The target is a helix-turn-helix transcriptional regulator from Lachnospiraceae.

Target sequence: MCKGVKNKIISELDVFRALVEARISQNLTQKELAARTGIDQADISKLENGTRNPSLNLLKRLADGMGMVLRIEFVPKRK

Starting antibody Fv, numbered sequentially along each chain: VH: QVQLQESGPGLVKPSETLSLTCTVSGFSVSSADLHWVRQAPGKGLEWLGVITKEGSTEYNTPFTSRLTISVDTSKNQFSLKLSSVTAADTAVYYCARELGGALDHWGQGTLVTVSS VL: EIVLTQSPDFQSVTPKEKVTITCRASQYIWNMLHWYQQKPDQSPKLLIKHAKKLESGIPSRFSGSGSGTDFTLTINSLEAEDAATYYCQQDDQNPLTFGQGTKLEIK

A model of the two together, with the target as the first chain:
């Protein structure tokens, strides 16, 4: 993960960026992830562009297709 | 070959606890998410709940106070207990294995009748 | 909870004809929709997963299409053994839900 990116994790858009970064970290194209998950490539593109919010079950399926484990953390705000 | 088979009493009295076991072969109960689904006579399919391969459970809303799903890895089994049954709980009960959100293997089903 | 509405509830069909069964979801569920066949006195059998992927061992006359909210199961030349009730099921959100079923009979 790039050092500059961690300063932006606290927005609604961060889940979409995290998905893109996870896919790229595993050296997968959108087409390859589509093949692994059965999700149409167009829907992966819509998801990564923030067009629709993913469900928790969709995130779990994407993580599985990338060979990853979904972990969700709640981090305290700075004072 | 993947197989699931339900077992348990076919007759349960009202207010008592319905108890079923699913015996699994061809895979380990710890390797997959495992579901219970039921079907009242002549009706459609109703999801009851799941136990995940990590051991977490989730139950369908009407059953949260009455349903327990558990696993016994040493016997390669998982089970269902449904307390305080009424005639509305009469159904065929199925255990099923999940793969990628779909239920790819089902047991043969066992009819449980709730009657005095 | 996501409601799946199938159409039709019942259909009587001549052998070798094409059959179309629809499933509509009450909200967007991507491709997280699966189809099952249930013959009388049998457990359900998975036909199609992820809207379009034919399960191993299922005849190629079965196909699935759709995404989002509108999904279709097609049987391209009905055979006598296809007389059954068909269910769609979603796993986008828990609780998992099933459509009400479509019963097919052979004329």
């Amino acid at each position: 993960m790039c050092k500059g990116v961690k300063n932006k994790i606290i927005s609604e858009l961060d889940v979409f960026r995290a998905l893109v970064e996870a896919r790229i970290s595993q050296n997968l194209t959108q087409k390859e992830l589509a093949a692994r998950t059965g999700i149409d490539q167009a829907d992966i593109s819509k998801l990564e562009n923030g067009t629709r919010n993913p469900s928790l079950n969709l995130l779990k399926r994407l993580a599985d297709g990338m060979g990853m484990v979904l972990r969700i953390e709640f981090v305290p705000k700075r004072k | 070959q993947v197989q699931l088979q339900e077992s348990g009493p076919g007759l349960v009295k009202p207010s008592e606890t319905l108890s079923l076991t699913c015996t699994v072969s061809g895979f380990s109960v710890s390797s997959a998410d495992l579901h219970w689904v039921r079907q009242a006579p002549g009706k459609g399919l109703e999801w009851l709940g799941v136990i995940t391969k990590e051991g977490s459970t989730e139950y369908n809303t009407p059953f949260t106070s009455r349903l327990t799903i558990s696993v016994d890895t040493s016997k390669n089994q998982f089970s269902l207990k449904l307390s305080s049954v009424t005639a509305a709980d009469t159904a065929v009960y199925y255990c099923a294995r999940e793969l990628g959100g779909a239920l790819d293997h089902w047991g043969q089903g066992t009819l449980v009748t709730v009657s005095s | 909870e996501i409601v799946l509405t199938q159409s039709p509830d019942f259909q009587s069909v001549t052998p070798k004809e094409k059959v179309t069964i629809t499933c509509r979801a009450s909200q967007y569920i991507w491709n997280m929709l699966h189809w099952y066949q249930q013959k009388p006195d049998q457990s359900p059998k998975l036909l199609i997963k992820h809207a379009k992927k034919l399960e191993s061992g299922i005849p190629s006359r079965f196909s699935g299409s759709g995404s989002g909210t509108d999904f279709t199961l097609t049987i391209n030349s009905l055979e006598a053994e296809d007389a059954a009730t068909y269910y769609c099921q979603q796993d986008d959100q828990n609780p998992l839900t099933f459509g009400q079923g479509t019963k097919l009979e052979i004329k």

All structures here, and all verdicts on whether binding rises, falls or holds, are computed rather than measured.

Problem: Light Trp30, in CDR-L1, rests against target Asp43, Leu47, Arg52 and Leu58. What does light W30F do?

Solution: The modelled interface holds steady, and the starting design is kept. Phe30 reaches the same target residues, so a smaller aromatic ring seems sufficient for this partly hydrophobic patch.

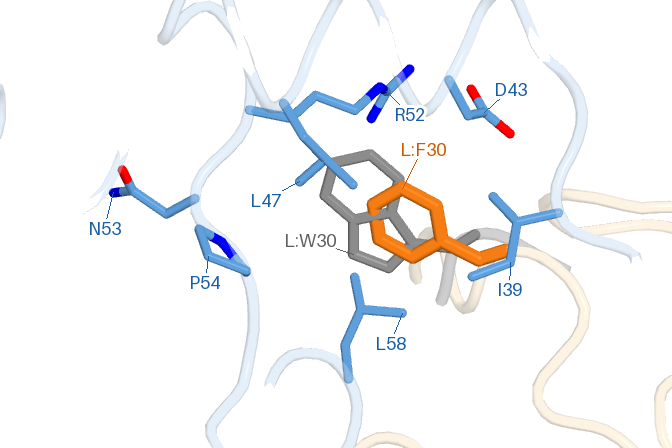
Light W30F, with the old side chain gray, the new one orange, and target residues including Asp43, Leu47, Arg52 and Leu58 blue. Only one of the repeated predictions is pictured each time, with dashes for its possible hydrogen bonds; the description keeps to bonds found in a majority of the models.

Problem: Light Lys52, in CDR-L2, forms a salt bridge with target Asp40. How does light K52L fare?

Solution: It comes out about level in the prediction and is not adopted. Leu52 has no lasting contact with the target. The salt bridge apparently adds little in this setting, perhaps because water competes for both charges.

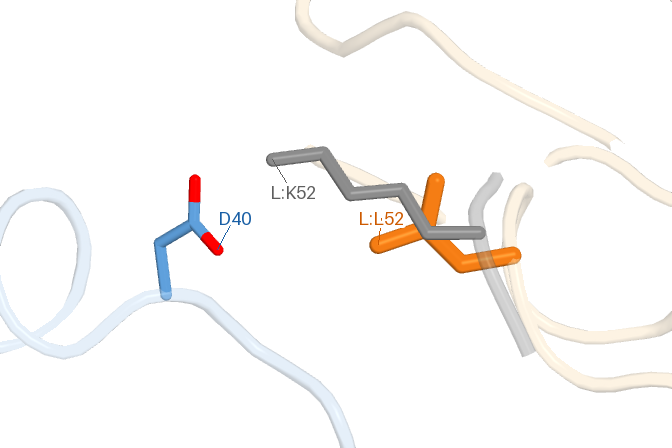
Light K52L beside target Asp40.

Problem: Light Trp30 covers the target patch around Leu47, light Met32 lies against target Asn57, Leu58 and Arg61, and light Gln93 grazes target Ser55 and Asn57. What follows from light W30M, M32D and Q93T together?

Solution: The variant falls far behind the starting design in the prediction. It cannot be placed reliably on the target, so its contacts are unknown. Losing an aromatic ring or putting a charge beside target Leu58 could be costly, but no single substitution can be blamed.

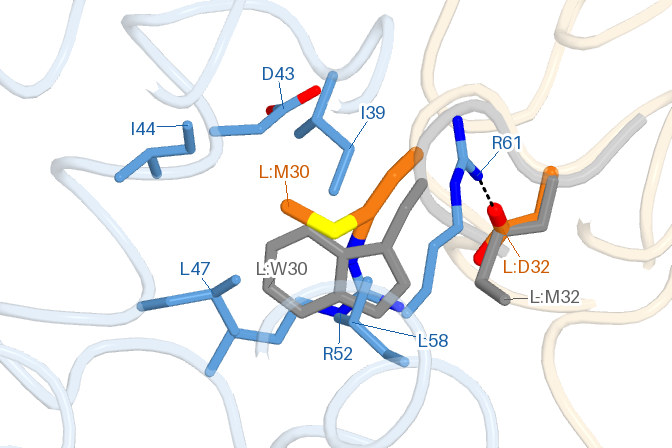
Light W30M and M32D near target Leu47, Arg52, Leu58 and Arg61.

Problem: Heavy Gly100, in CDR-H3, only brushes target Arg61. What happens when heavy G100Y adds a large side chain?

Solution: The prediction is essentially unchanged, so glycine stays. Tyr100 lies against target Arg61 and Asp64 and makes a backbone hydrogen bond to that arginine, while light Asn31 loses its packing against target Ile39. The gain and the loss may cancel.

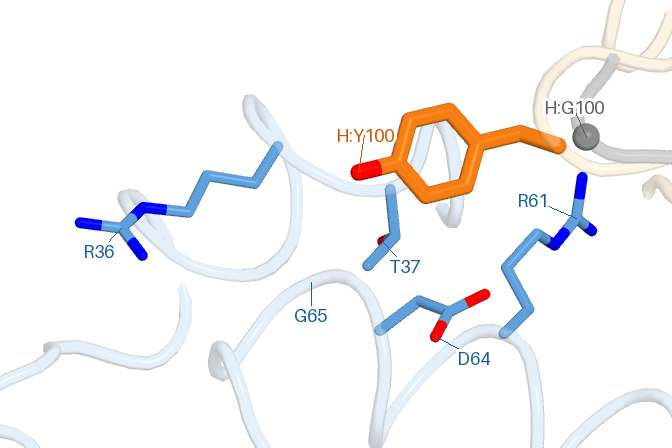
Heavy G100Y near target Thr37, Arg61 and Asp64.

Problem: Light Tyr28 hydrogen-bonds to target Asp43 and leans on target Arg52, light Trp30 covers the nearby leucines, and light His50 both touches and hydrogen-bonds to target Arg61. What comes of light Y28R, W30I and H50W?

Solution: The modelled interface deteriorates, and the starting design stands. No dependable binding arrangement emerges. Light Arg28 might repel target Arg52, and branched isoleucine may replace a flat ring poorly, though the variant does not separate these effects.

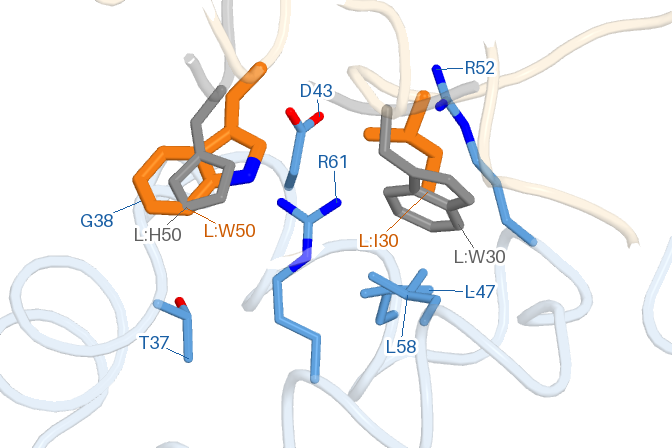
Light W30I and H50W with target Gly38, Leu47, Arg52 and Arg61.

Problem: Light Asp92, in CDR-L3, hydrogen-bonds to target Ser55 through both backbone and side chain. What is the effect of light D92T?

Solution: This variant comes out behind in the prediction and is dropped. Thr92 keeps both kinds of hydrogen bond, so the contacts do not explain the result. Possibly a negative charge suits this arginine-bearing face of the target.

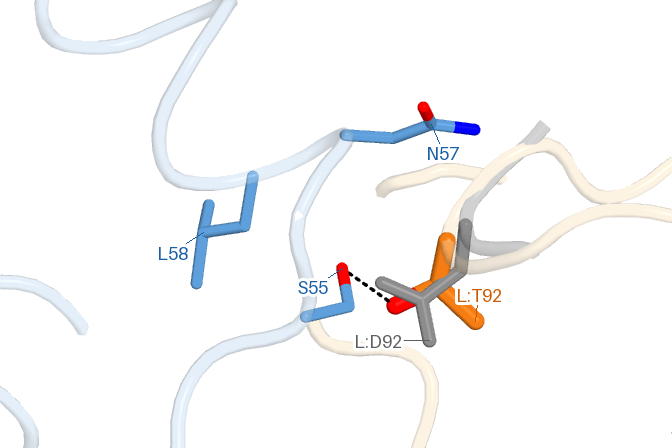
Light D92T beside target Ser55, Asn57 and Leu58.

Problem: Light Trp30 sets its indole against target Asp43, Leu47, Arg52 and Leu58. How does the imidazole of light W30H compare?

Solution: The modelled interface deteriorates, so tryptophan remains. The variant's position on the target is uncertain. Since phenylalanine is tolerated here, histidine is probably too polar or too small for the leucine patch.

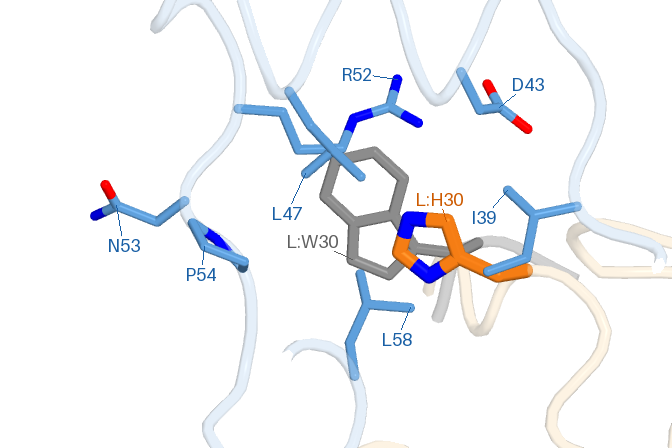
Light W30H among target Asp43, Leu47, Arg52 and Leu58.

Problem: Light His50, in CDR-L2, lies against target Arg61 and hydrogen-bonds to it. What does a negative charge, from light H50D, change?

Solution: The prediction shows a near tie, and the starting design is still the best design so far. Asp50 forms a salt bridge with target Arg61, which seems to be worth about as much as the hydrogen bond and packing it replaces.

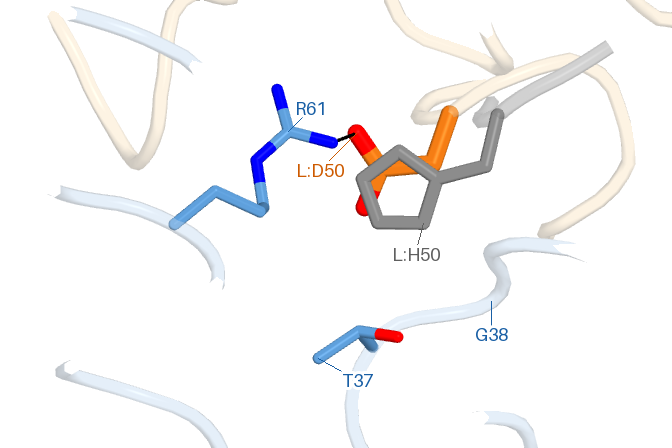
Light H50D with target Thr37, Gly38 and Arg61.

Problem: Light Tyr28 engages target Asp43 and Arg52, and light His50 engages target Arg61. Light Asn31 touches target Ile39 and hydrogen-bonds to the target's Arg61 and Gly38 backbone. How do light Y28W, N31F and H50W fare together?

Solution: The modelled interface improves, making this variant the best design so far. Trp28 rests on target Arg52, Phe31 on target Ile39, Asp43 and Leu58, and Trp50 on target Gly38, Ile39 and Arg61. Light Lys52 adds packing against target Asp40 and a salt bridge to target Asp43, which light Trp30 no longer touches, and light Lys53 reaches target Gly38. Burying the surface around target Ile39 plausibly outweighs the lost hydrogen bonds, but the credit belongs to the substitutions as a group.

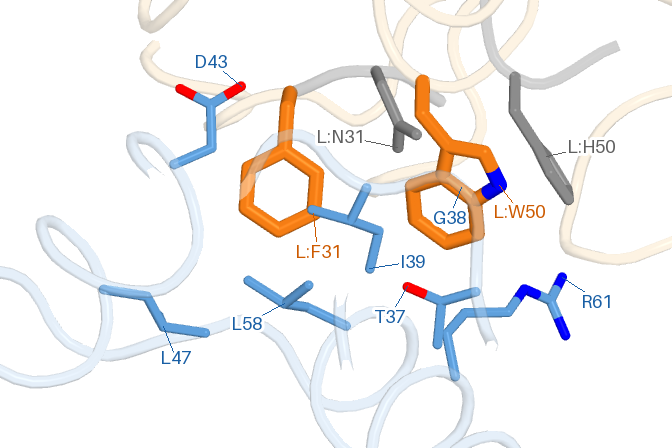
Light N31F and H50W with target Gly38, Ile39, Asp43, Leu58 and Arg61.

Problem: Light Phe31 now covers target Ile39, Asp43 and Leu58. Light Asp91 pairs with target Arg61, and both its backbone and light Asn94 hydrogen-bond to target Asn57. What results from light F31G, D91F and N94I?

Solution: The modelled interface deteriorates sharply, and the variant is discarded. Gly31 and Ile94 make no stable contact, while Phe91 keeps the backbone bond and lies against target Asn57. Light Trp30 and Ser67 pick up target Asp43, but light Trp50, Lys52 and Lys53 lose target Ile39, Asp43 and Gly38, respectively. Giving up hydrophobic cover along with polar pairings probably accounts for the decline.

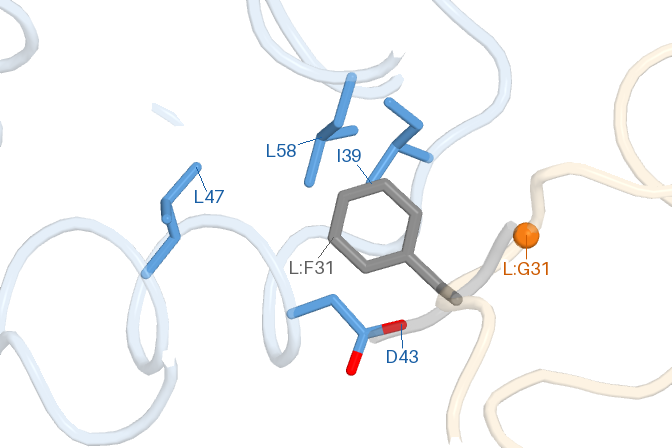
Light F31G near target Ile39, Asp43, Leu47 and Leu58.

Problem: With light Trp28, Phe31 and Trp50 in place, light Trp30 touches target Leu47, Arg52 and Leu58. What does light W30F do in this setting?

Solution: It comes out ahead in the prediction and becomes the best design so far. Phe30 keeps those contacts and adds target Pro54. The same substitution is neutral in the starting design, which suggests that the altered neighbours let the smaller ring settle more snugly.

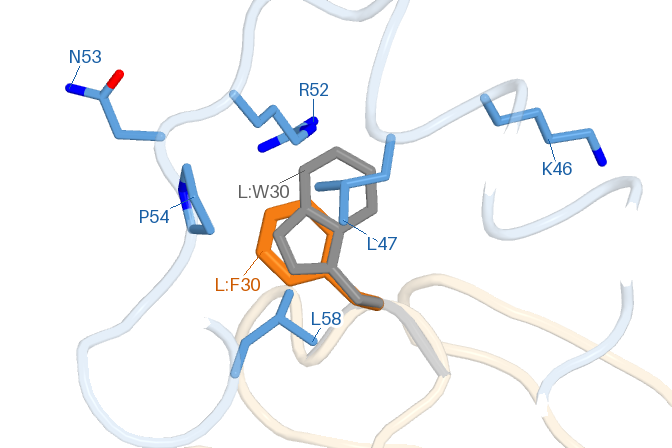
Light W30F among target Leu47, Arg52, Pro54 and Leu58.

Problem: Light Phe30 sits against target Leu47, Arg52, Pro54 and Leu58. How does the interface respond to light F30S?

Solution: The variant lands far behind in the prediction, and phenylalanine is retained. No trustworthy placement is found. Small, polar serine presumably leaves the leucines and proline uncovered, in keeping with the histidine result.

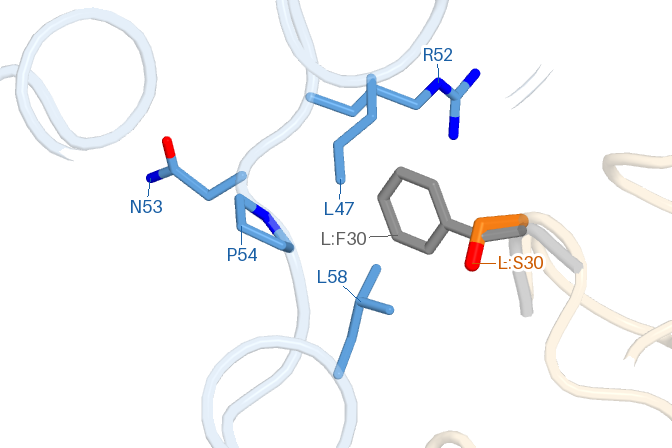
Light F30S with target Leu47, Arg52, Pro54 and Leu58.

Problem: Light Phe30 occupies that same patch, light Lys52 bridges to target Asp40 and Asp43, and light Asn94 hydrogen-bonds to target Asn57. What happens with light F30Y, K52Y and N94D?

Solution: The modelled interface deteriorates greatly, and none of these is kept. The complex is too uncertain for its contacts to be read. A hydroxyl in a nonpolar patch, lost salt bridges or a new charge beside target Asn57 could each contribute.

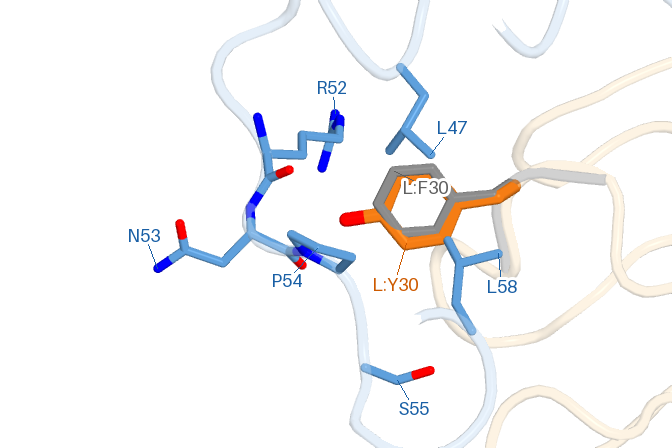
Light F30Y, laid onto the earlier design's pose, near target Leu47, Arg52, Pro54 and Leu58.

Problem: Heavy Gly100 skims target Arg61, light Lys52 pairs with target Asp40 and Asp43, and light Asp91 engages target Asn57 and Arg61. Where do heavy G100T, light K52L and light D91T lead?

Solution: In the prediction, the variant comes out far behind the best design so far. It has no convincing position on the target. Removing charged partners for both the aspartates and the arginine is a plausible cause. Light K52L alone is neutral in the starting design, but the lysine has since gained contacts, so its share is unclear.

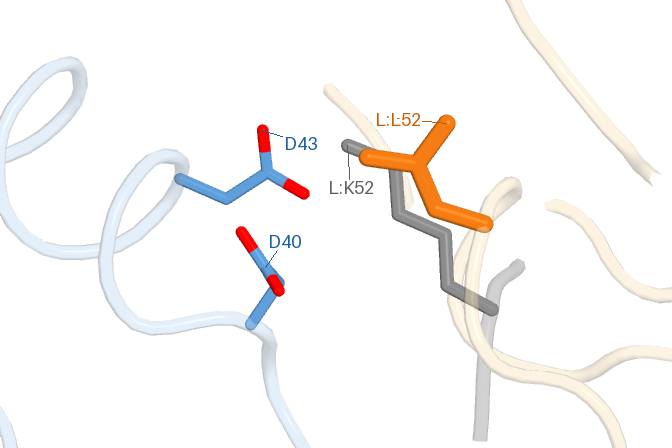
Light K52L beside target Asp40 and Asp43.

Problem: Light Phe31 and Trp50 both cover target Ile39, the tryptophan also hydrogen-bonding to the backbone of target Thr37, and light Asp91 pairs with target Arg61. What do light F31K, W50Q and D91H do?

Solution: The modelled interface deteriorates steeply, and the variant is set aside. Its contacts cannot be assigned with confidence. The combination trades aromatic surface for polar groups and removes an acid beside target Arg61, and either change may be responsible.

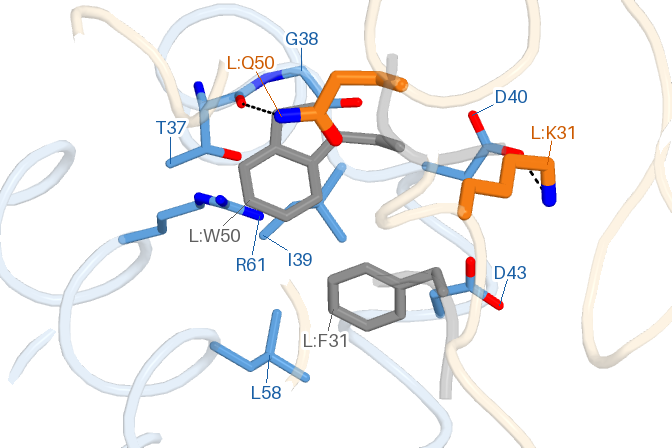
Light W50Q and F31K near target Thr37, Ile39, Asp43, Leu58 and Arg61.

The best design overall carries light Y28W, W30F, N31F and H50W. It comes out far ahead of the start in the prediction, and its interface is modelled with moderate confidence.

Final sequence: VH: QVQLQESGPGLVKPSETLSLTCTVSGFSVSSADLHWVRQAPGKGLEWLGVITKEGSTEYNTPFTSRLTISVDTSKNQFSLKLSSVTAADTAVYYCARELGGALDHWGQGTLVTVSS VL: EIVLTQSPDFQSVTPKEKVTITCRASQWIFFMLHWYQQKPDQSPKLLIKWAKKLESGIPSRFSGSGSGTDFTLTINSLEAEDAATYYCQQDDQNPLTFGQGTKLEIK

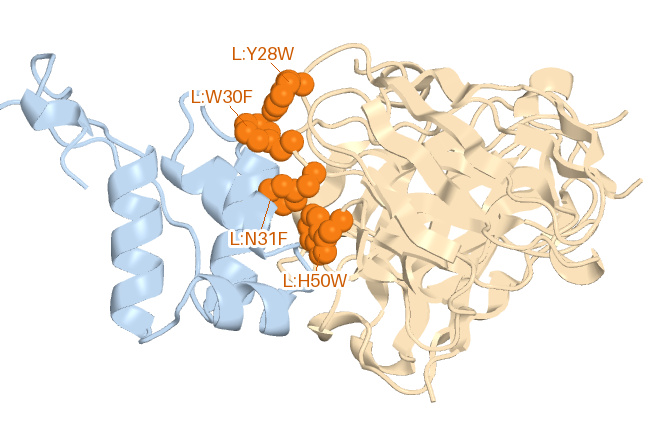
The whole final complex, with the target pale blue, the binder pale orange and the side chains that differ from the start as orange spheres.

Against this target, the predictions favor an aromatic centre on the light chain, bordered by polar partners. Light position 30 calls for a hydrophobic ring against target Leu47, Arg52, Pro54 and Leu58, with phenylalanine preferred in the final setting. Light Trp28, Phe31 and Trp50 are favored as a set, the first on target Arg52 and the others around target Ile39.

At the border, the favored design keeps light Asp92 at target Ser55, light Met32 and Asn94 at target Asn57, and positive light Lys52 at target Asp40 and Asp43. Acidic light Asp91 and heavy Glu98 pair with target Arg61.

The predictions argue most directly against histidine or serine at light position 30 and threonine at light position 92. They also disfavor combinations that remove the ring at light 31 or the acid at light 91, although those losses are never tested alone. An added contact, as with heavy Tyr100 or light Asp50, need not raise predicted affinity when another is lost in exchange.